The starting design was a 123-residue nanobody (VHH), modelled against helices and loops of an RNA-binding protein from Mesorhizobium.

Target sequence: MPFSRYNGVFEPADLELLQRVFNQLCYERRLAQKDREQREDLATQIIREFNSGTTDEADLLQAFSRRHRRA

Starting nanobody: QLQLQESGPGLVKPSETLSLTCTVSGGSISSGYVILSWIRQPPGKGLEWIGHIFPGGSTYYNPSLENRVTISVDTSKNQFSLKLSSVTAADTAVYYCARISLGDSGSGASYYRGQGTLVTVSS

Co-folded model of the target and the binder:
Amino acid sequence: MPFSRYNGVFEPADLELLQRVFNQLCYERRLAQKDREQREDLATQIIREFNSGTTDEADLLQAFSRRHRRA
Amino acid sequence: QLQLQESGPGLVKPSETLSLTCTVSGGSISSGYVILSWIRQPPGKGLEWIGHIFPGGSTYYNPSLENRVTISVDTSKNQFSLKLSSVTAADTAVYYCARISLGDSGSGASYYRGQGTLVTVSS
Repeated sequence: MPFSRYNGVFEPADLELLQRVFNQLCYERRLAQKDREQREDLATQIIREFNSGTTDEADLLQAFSRRHRRA
Repeated sequence: QLQLQESGPGLVKPSETLSLTCTVSGGSISSGYVILSWIRQPPGKGLEWIGHIFPGGSTYYNPSLENRVTISVDTSKNQFSLKLSSVTAADTAVYYCARISLGDSGSGASYYRGQGTLVTVSS
């Protein structure tokens, strides 16, 4: 069950991974600090995806990269 | 430095509503890219995520609890709250509030969790 894997504590490695993914996607999407709403929405989506069970950095990046343009 | 403190009744009767408040001190609950969450740990069991709320008011709940849970935020009081309705003995747990944030460029991510408060559901 996806929620049974969430222990409620983010380890330092998890936080670093989430931060790298966030930084990379902001860079790719050209979101600067002034784009606060878009950055907050992205951070939210990344954390939701991680909590749903996508915990590998490459998988997280792929989940939010250009894949939706291919549909 | 941010600190989180849970507060509320430690004893709740079956069928009533469990109500807790998390007070954040040492900084604003809305600074950065933040998620405010509630977690619990029943005795002898692992942690269970209850749900989270964003400072703007949007919520996401654990599907197993979503019909009974409400999380709210009051940014002017630097607080967010949990209400869990129709409680039973299965809801006895240590309840924690937490704040996760991702940093801006040059800032690191952070995670703060309160010390936890035991809530017992008993007649």

Numbering runs sequentially along each chain, without an antibody scheme. In CDR1, binder Tyr33 lay against target Phe22, Arg39, Glu40 and Ala43. In CDR2, Phe54 and Tyr60 met target Thr44 and Arg48, respectively. CDR3 covered a patch including target Phe10, Leu15, Leu18 and Gln19, while framework Trp49 rested on target Tyr6. Every structure and every effect on binding described here was computed, not measured.

## Trial 1: positions 30 and 60

The replacements p.Ser30Ile + p.Tyr60Leu were predicted to strengthen binding greatly. Binder position 30 had no stable target contact before or after. Leu60 kept the tyrosine's contact with target Arg48 and added Asn51. Elsewhere, binder Leu47 met target Val9, and the backbone of binder Thr59 hydrogen-bonded to Arg48. The contacts pointed toward position 60, but neither replacement was tested alone. Both entered the parent, meaning the best design so far, on which each trial was built.

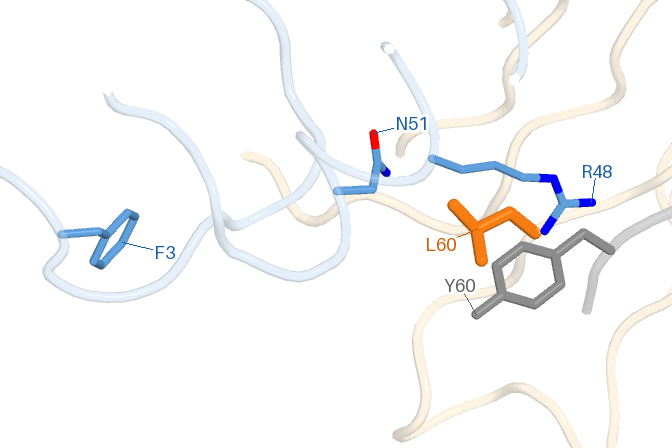
The p.Tyr60Leu site, with the old side chain in gray, the new in orange, and target Phe3, Arg48 and Asn51 in blue. Dashes in these pictures mark polar contacts in a single prediction; the text follows the consensus of the predictions, so the two can differ.

## Trial 2: position 109

With p.Ala109Pro, the modelled interface improved. Alanine in CDR3 had touched target Leu15 and made a backbone hydrogen bond to Gln19. Proline gave up that bond but lay against Leu15, Glu16 and Gln19. Its ring probably offered more surface to this helix and may have stiffened the loop. The replacement was kept.

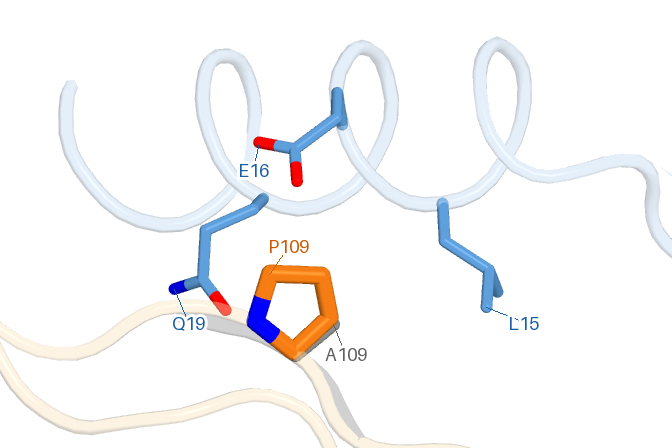
Binder p.Ala109Pro beside target Leu15, Glu16 and Gln19.

## Trial 3: position 104

The p.Asp104Ala variant scored below the parent and was dropped. In the parent, this CDR3 aspartate contacted target Gln33 and formed a salt bridge with Arg39. Alanine only grazed Gln33, and the missing charge pair was the likely cost.

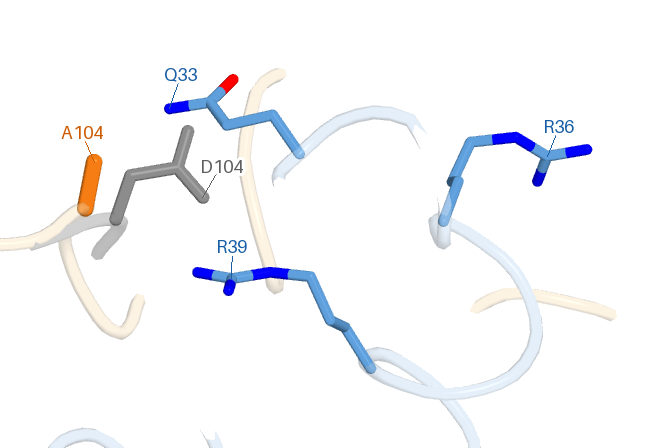
Binder p.Asp104Ala with target Gln33, Arg36 and Arg39.

## Trial 4: position 108

Predicted binding was essentially unchanged by p.Gly108Pro, so the parent stayed. Glycine and proline alike only brushed target Gln19. A new backbone hydrogen bond from binder Gly32 to target Arg36 brought no evident benefit.

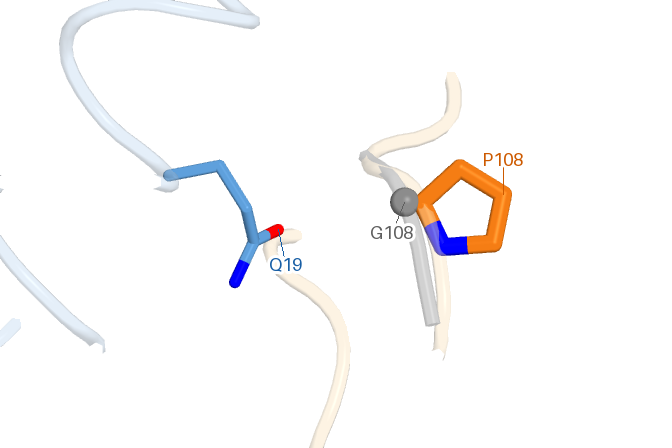
Binder p.Gly108Pro near target Gln19.

## Trial 5: position 111

The design carrying p.Tyr111Leu scored level with the parent and was not kept. Either side chain covered target Leu15, suggesting that this hydrophobic contact needed no aromatic ring. Binder Asp104 gained a salt bridge to target Arg36, while binder Ser58 lost a hydrogen bond to target Arg48.

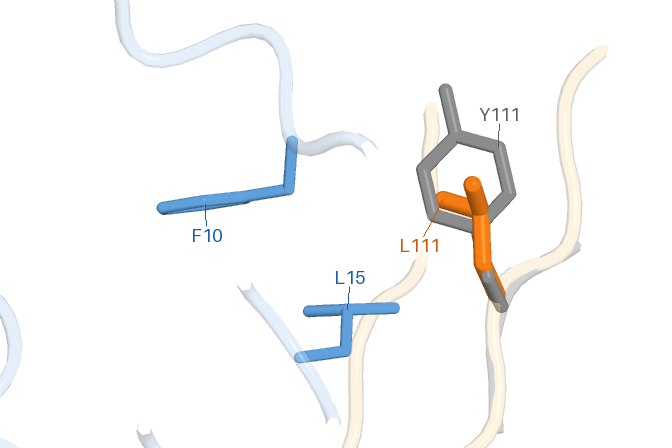
Binder p.Tyr111Leu with target Phe10 and Leu15.

## Trial 6: positions 54 and 104

Under p.Phe54His + p.Asp104Glu, the modelled interface deteriorated sharply, and both were discarded. Phe54 had spanned target Thr44, Ile47 and Arg48. The more polar histidine contacted Glu40 and hydrogen-bonded to Thr44, but left Ile47 and Arg48. Binder Glu104, still acidic but longer, lost the salt bridge to target Arg39. Binder Pro55 and Thr59 also lost their contacts with target Glu40 and Arg48, respectively. Either replacement could have contributed.

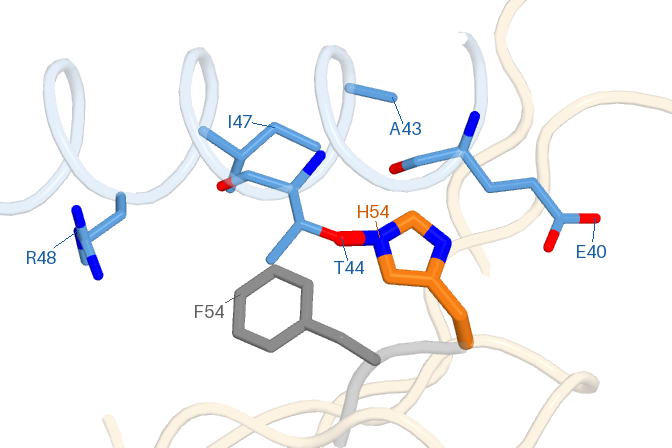
Binder p.Phe54His among target Glu40, Ala43, Thr44, Ile47 and Arg48.

## Trial 7: positions 60 and 108

Combining p.Leu60Ile + p.Gly108Pro made little difference to predicted binding, and the parent remained. Ile60 held target Arg48 but not Asn51, and Pro108 again skimmed target Gln19. Binder Ile100 reached target Leu15 as binder Pro55 left target Glu40. Contact between position 60 and Asn51 therefore seemed dispensable here.

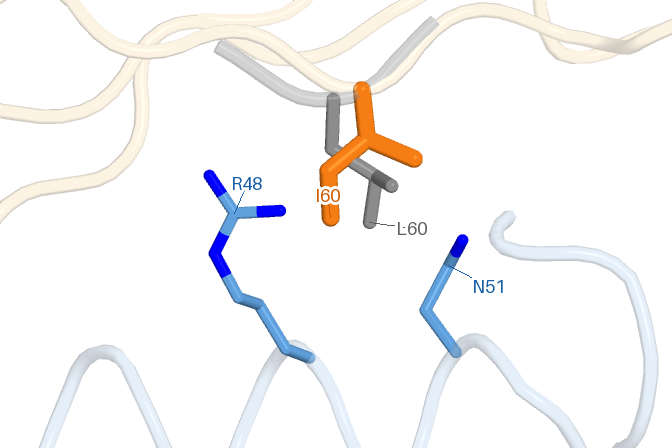
Binder p.Leu60Ile beside target Arg48 and Asn51.

## Trial 8: position 35

The p.Ile35Ala variant was expected to be a stronger binder and became the parent. Isoleucine had pressed against target Ile47, which alanine scarcely reached, but binder Tyr33 now settled against target Ala43. Removing a bulky, branched side chain may have let CDR1 sit more comfortably on the helix.

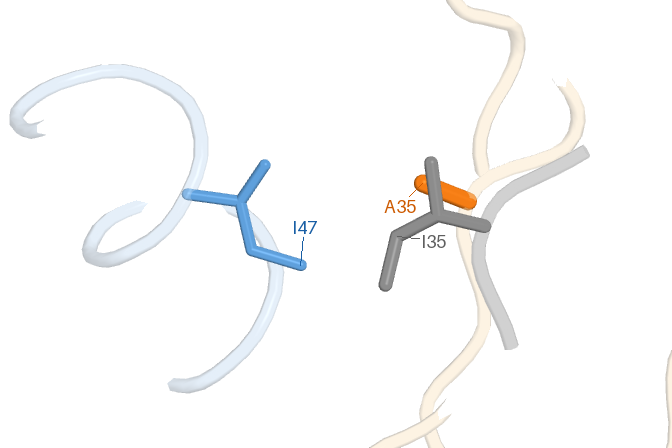
Binder p.Ile35Ala near target Ile47.

## Trial 9: positions 59 and 104

Together, p.Thr59Glu + p.Asp104Pro were predicted to weaken binding and were rejected. Glu59 preserved the hydrogen bond to target Arg48, which came from the binder's backbone. Pro104 made only glancing contact with target Gln19, Gln33 and Arg39. The lost salt bridge was a plausible cause, as in trial 3, although this pair did not separate the two effects.

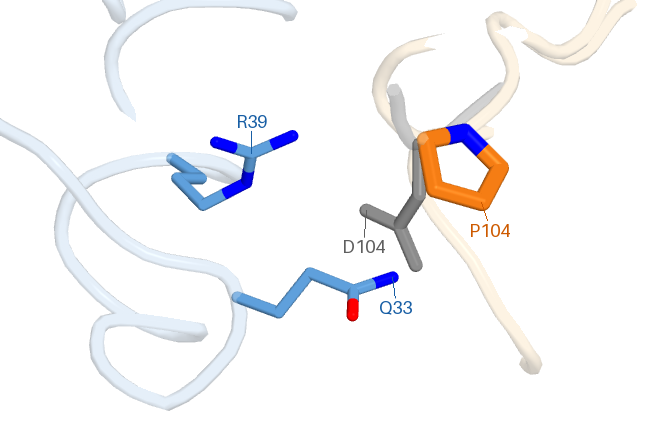
Binder p.Asp104Pro with target Gln33 and Arg39.

## Trial 10: position 52

After p.His52Trp, the design scored below the parent, so histidine stayed. Both rings contacted target Phe10, but only histidine hydrogen-bonded to Asn51. Binder Ile100 gained target Ile47, while binder Tyr33 lost target Ala43. The extra bulk apparently could not substitute for a well-placed polar group.

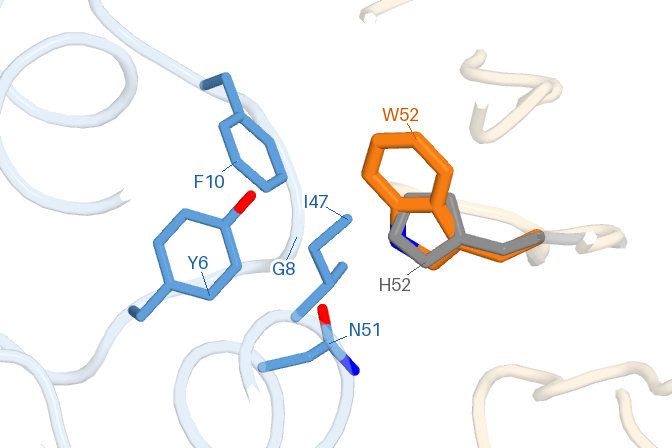
Binder p.His52Trp among target Tyr6, Gly8, Phe10, Ile47 and Asn51.

## Trial 11: position 54

With p.Phe54Tyr, the nanobody was expected to be a much weaker binder, and the parent was retained. Tyrosine kept target Thr44 and Arg48 but lost Ile47. Binder Val34 picked up target Ala43 and Ile47, whereas binder Tyr33 lost target Phe22 and Arg39, including its hydrogen bond. The added hydroxyl probably suited this nonpolar site poorly and disturbed the neighbouring loop.

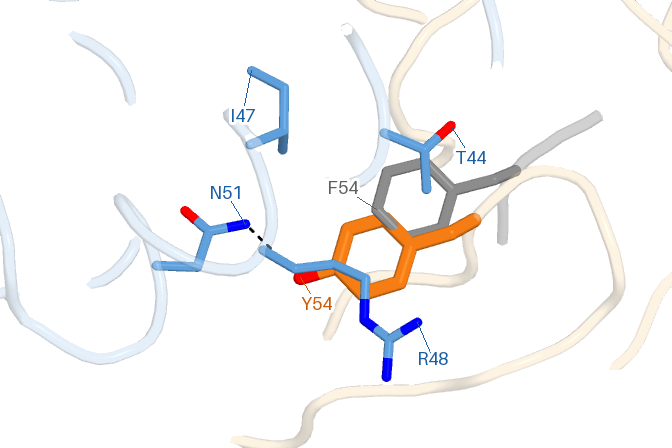
Binder p.Phe54Tyr with target Thr44, Ile47, Arg48 and Asn51.

## Trial 12: positions 105 and 111

The pair p.Ser105Ala + p.Tyr111Leu scored about the same as the parent and was set aside. Position 105 remained at the fringe of target Gln33 and Arg39, and Leu111 still covered target Leu15. Target Arg36 gained a hydrogen bond from binder Tyr33 and a salt bridge with binder Asp104, to no net advantage.

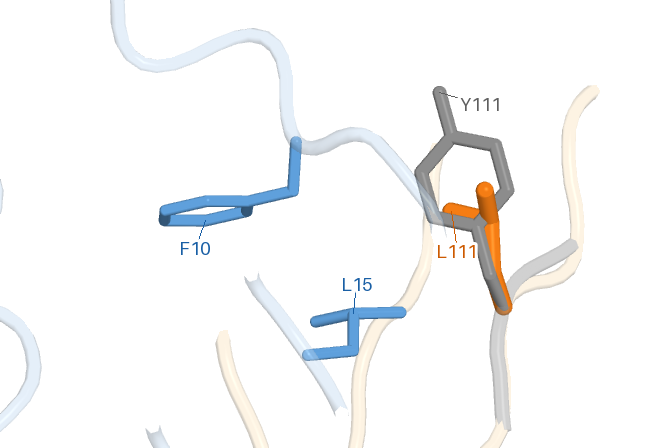
Binder p.Tyr111Leu beside target Phe10 and Leu15.

## Trial 13: position 105

Alone, p.Ser105Ala left the modelled interface about as good as before and was not adopted. Both residues hardly reached target Gln33 and Arg39, so the serine hydroxyl seemed to contribute little.

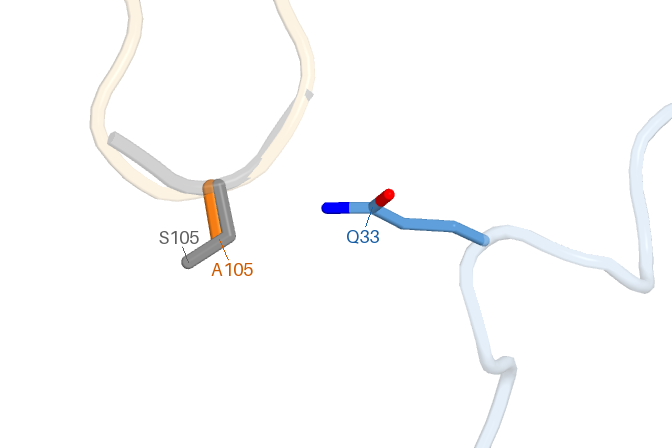
Binder p.Ser105Ala near target Gln33.

## Trial 14: position 101

No appreciable change in binding was predicted for p.Ser101Ala, and serine remained. Despite lying in CDR3, neither residue engaged the target consistently.

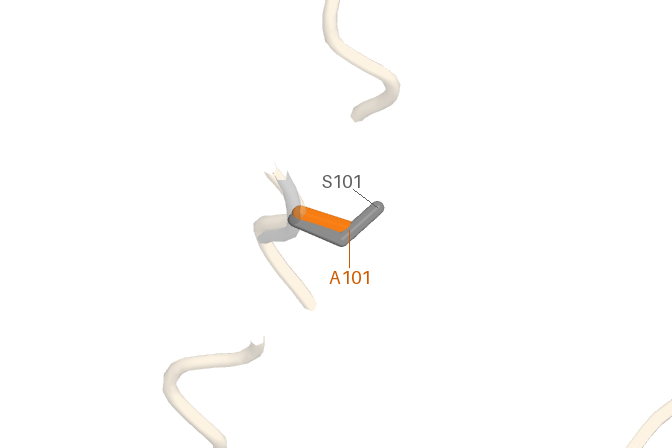
Binder p.Ser101Ala, with no target residue close enough to draw.

## Trial 15: positions 33 and 35

The combination p.Tyr33Phe + p.Ala35Ile scored far below the parent and was discarded. Phe33 kept target Phe22, Arg39 and Glu40, but lost Ala43 and, lacking a hydroxyl, the hydrogen bond to Arg39. The restored Ile35 only grazed target Ile47, as alanine had. Both the missing hydroxyl and the reversal of trial 8 may have mattered.

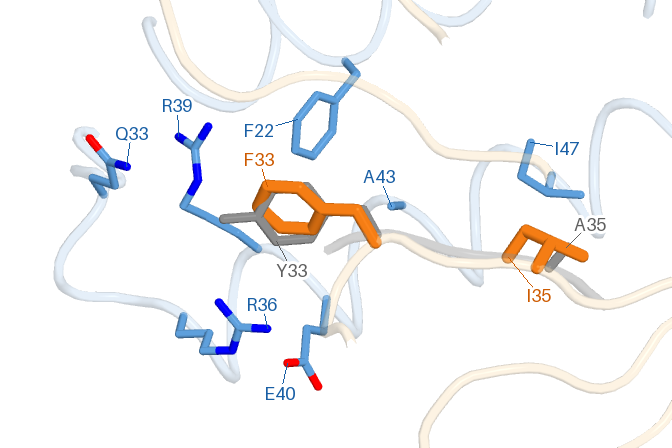
Binder p.Tyr33Phe + p.Ala35Ile with target residues including Phe22, Arg39, Glu40, Ala43 and Ile47.

## Trial 16: position 111

Tried alone on the Ala35 parent, p.Tyr111Leu was again predicted to be neutral and was not carried forward. Leucine took over the tyrosine's contact with target Leu15, with no changes elsewhere.

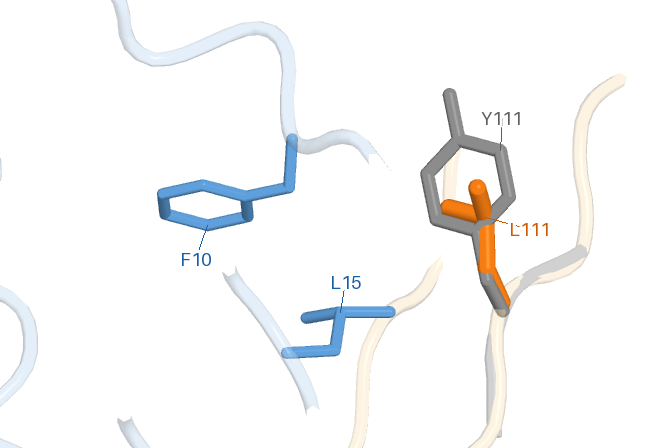
Binder p.Tyr111Leu near target Phe10 and Leu15.

## The final design and what the target favored

The best design came from trial 8. It carried p.Ser30Ile + p.Ile35Ala + p.Tyr60Leu + p.Ala109Pro and scored far above the start, with a confidently predicted interface.

Final nanobody: QLQLQESGPGLVKPSETLSLTCTVSGGSIISGYVALSWIRQPPGKGLEWIGHIFPGGSTLYNPSLENRVTISVDTSKNQFSLKLSSVTAADTAVYYCARISLGDSGSGPSYYRGQGTLVTVSS

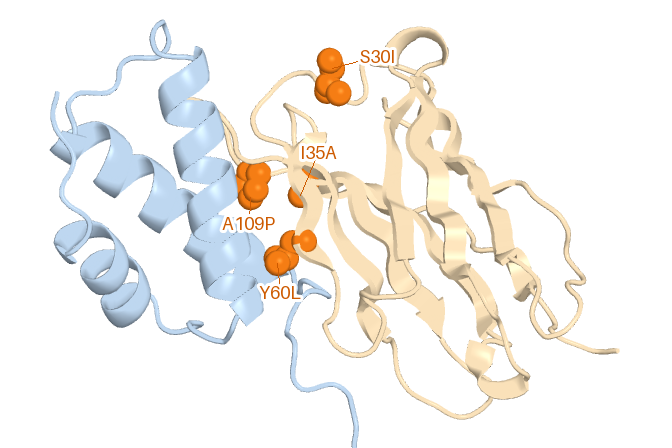
The final complex, with the target in pale blue, the binder in pale orange, and side chains that differ from the start as orange spheres.

Along the target helix bearing Arg39 to Asn51, the predictions favored a nonpolar phenylalanine at binder position 54, a hydrogen-bonding histidine at 52, a small residue at 35, and an aspartate at 104 paired with target Arg39. Tyrosine at 33 and leucine or isoleucine at 60 also appeared suitable, although they were examined only in paired replacements.

Around target Leu15 and Gln19, the predictions preferred proline to alanine at binder position 109 and accepted tyrosine or leucine at 111. Binder Ile100, Leu102 and framework Trp49 supplied further hydrophobic contacts but were never varied. Replacements at the peripheral positions 101, 105 and 108 offered little. The changes to avoid, by these predictions, were a more polar ring at 54, tryptophan at 52, renewed bulk at 35, loss of the salt bridge at 104 and, probably, removal of the hydroxyl at 33.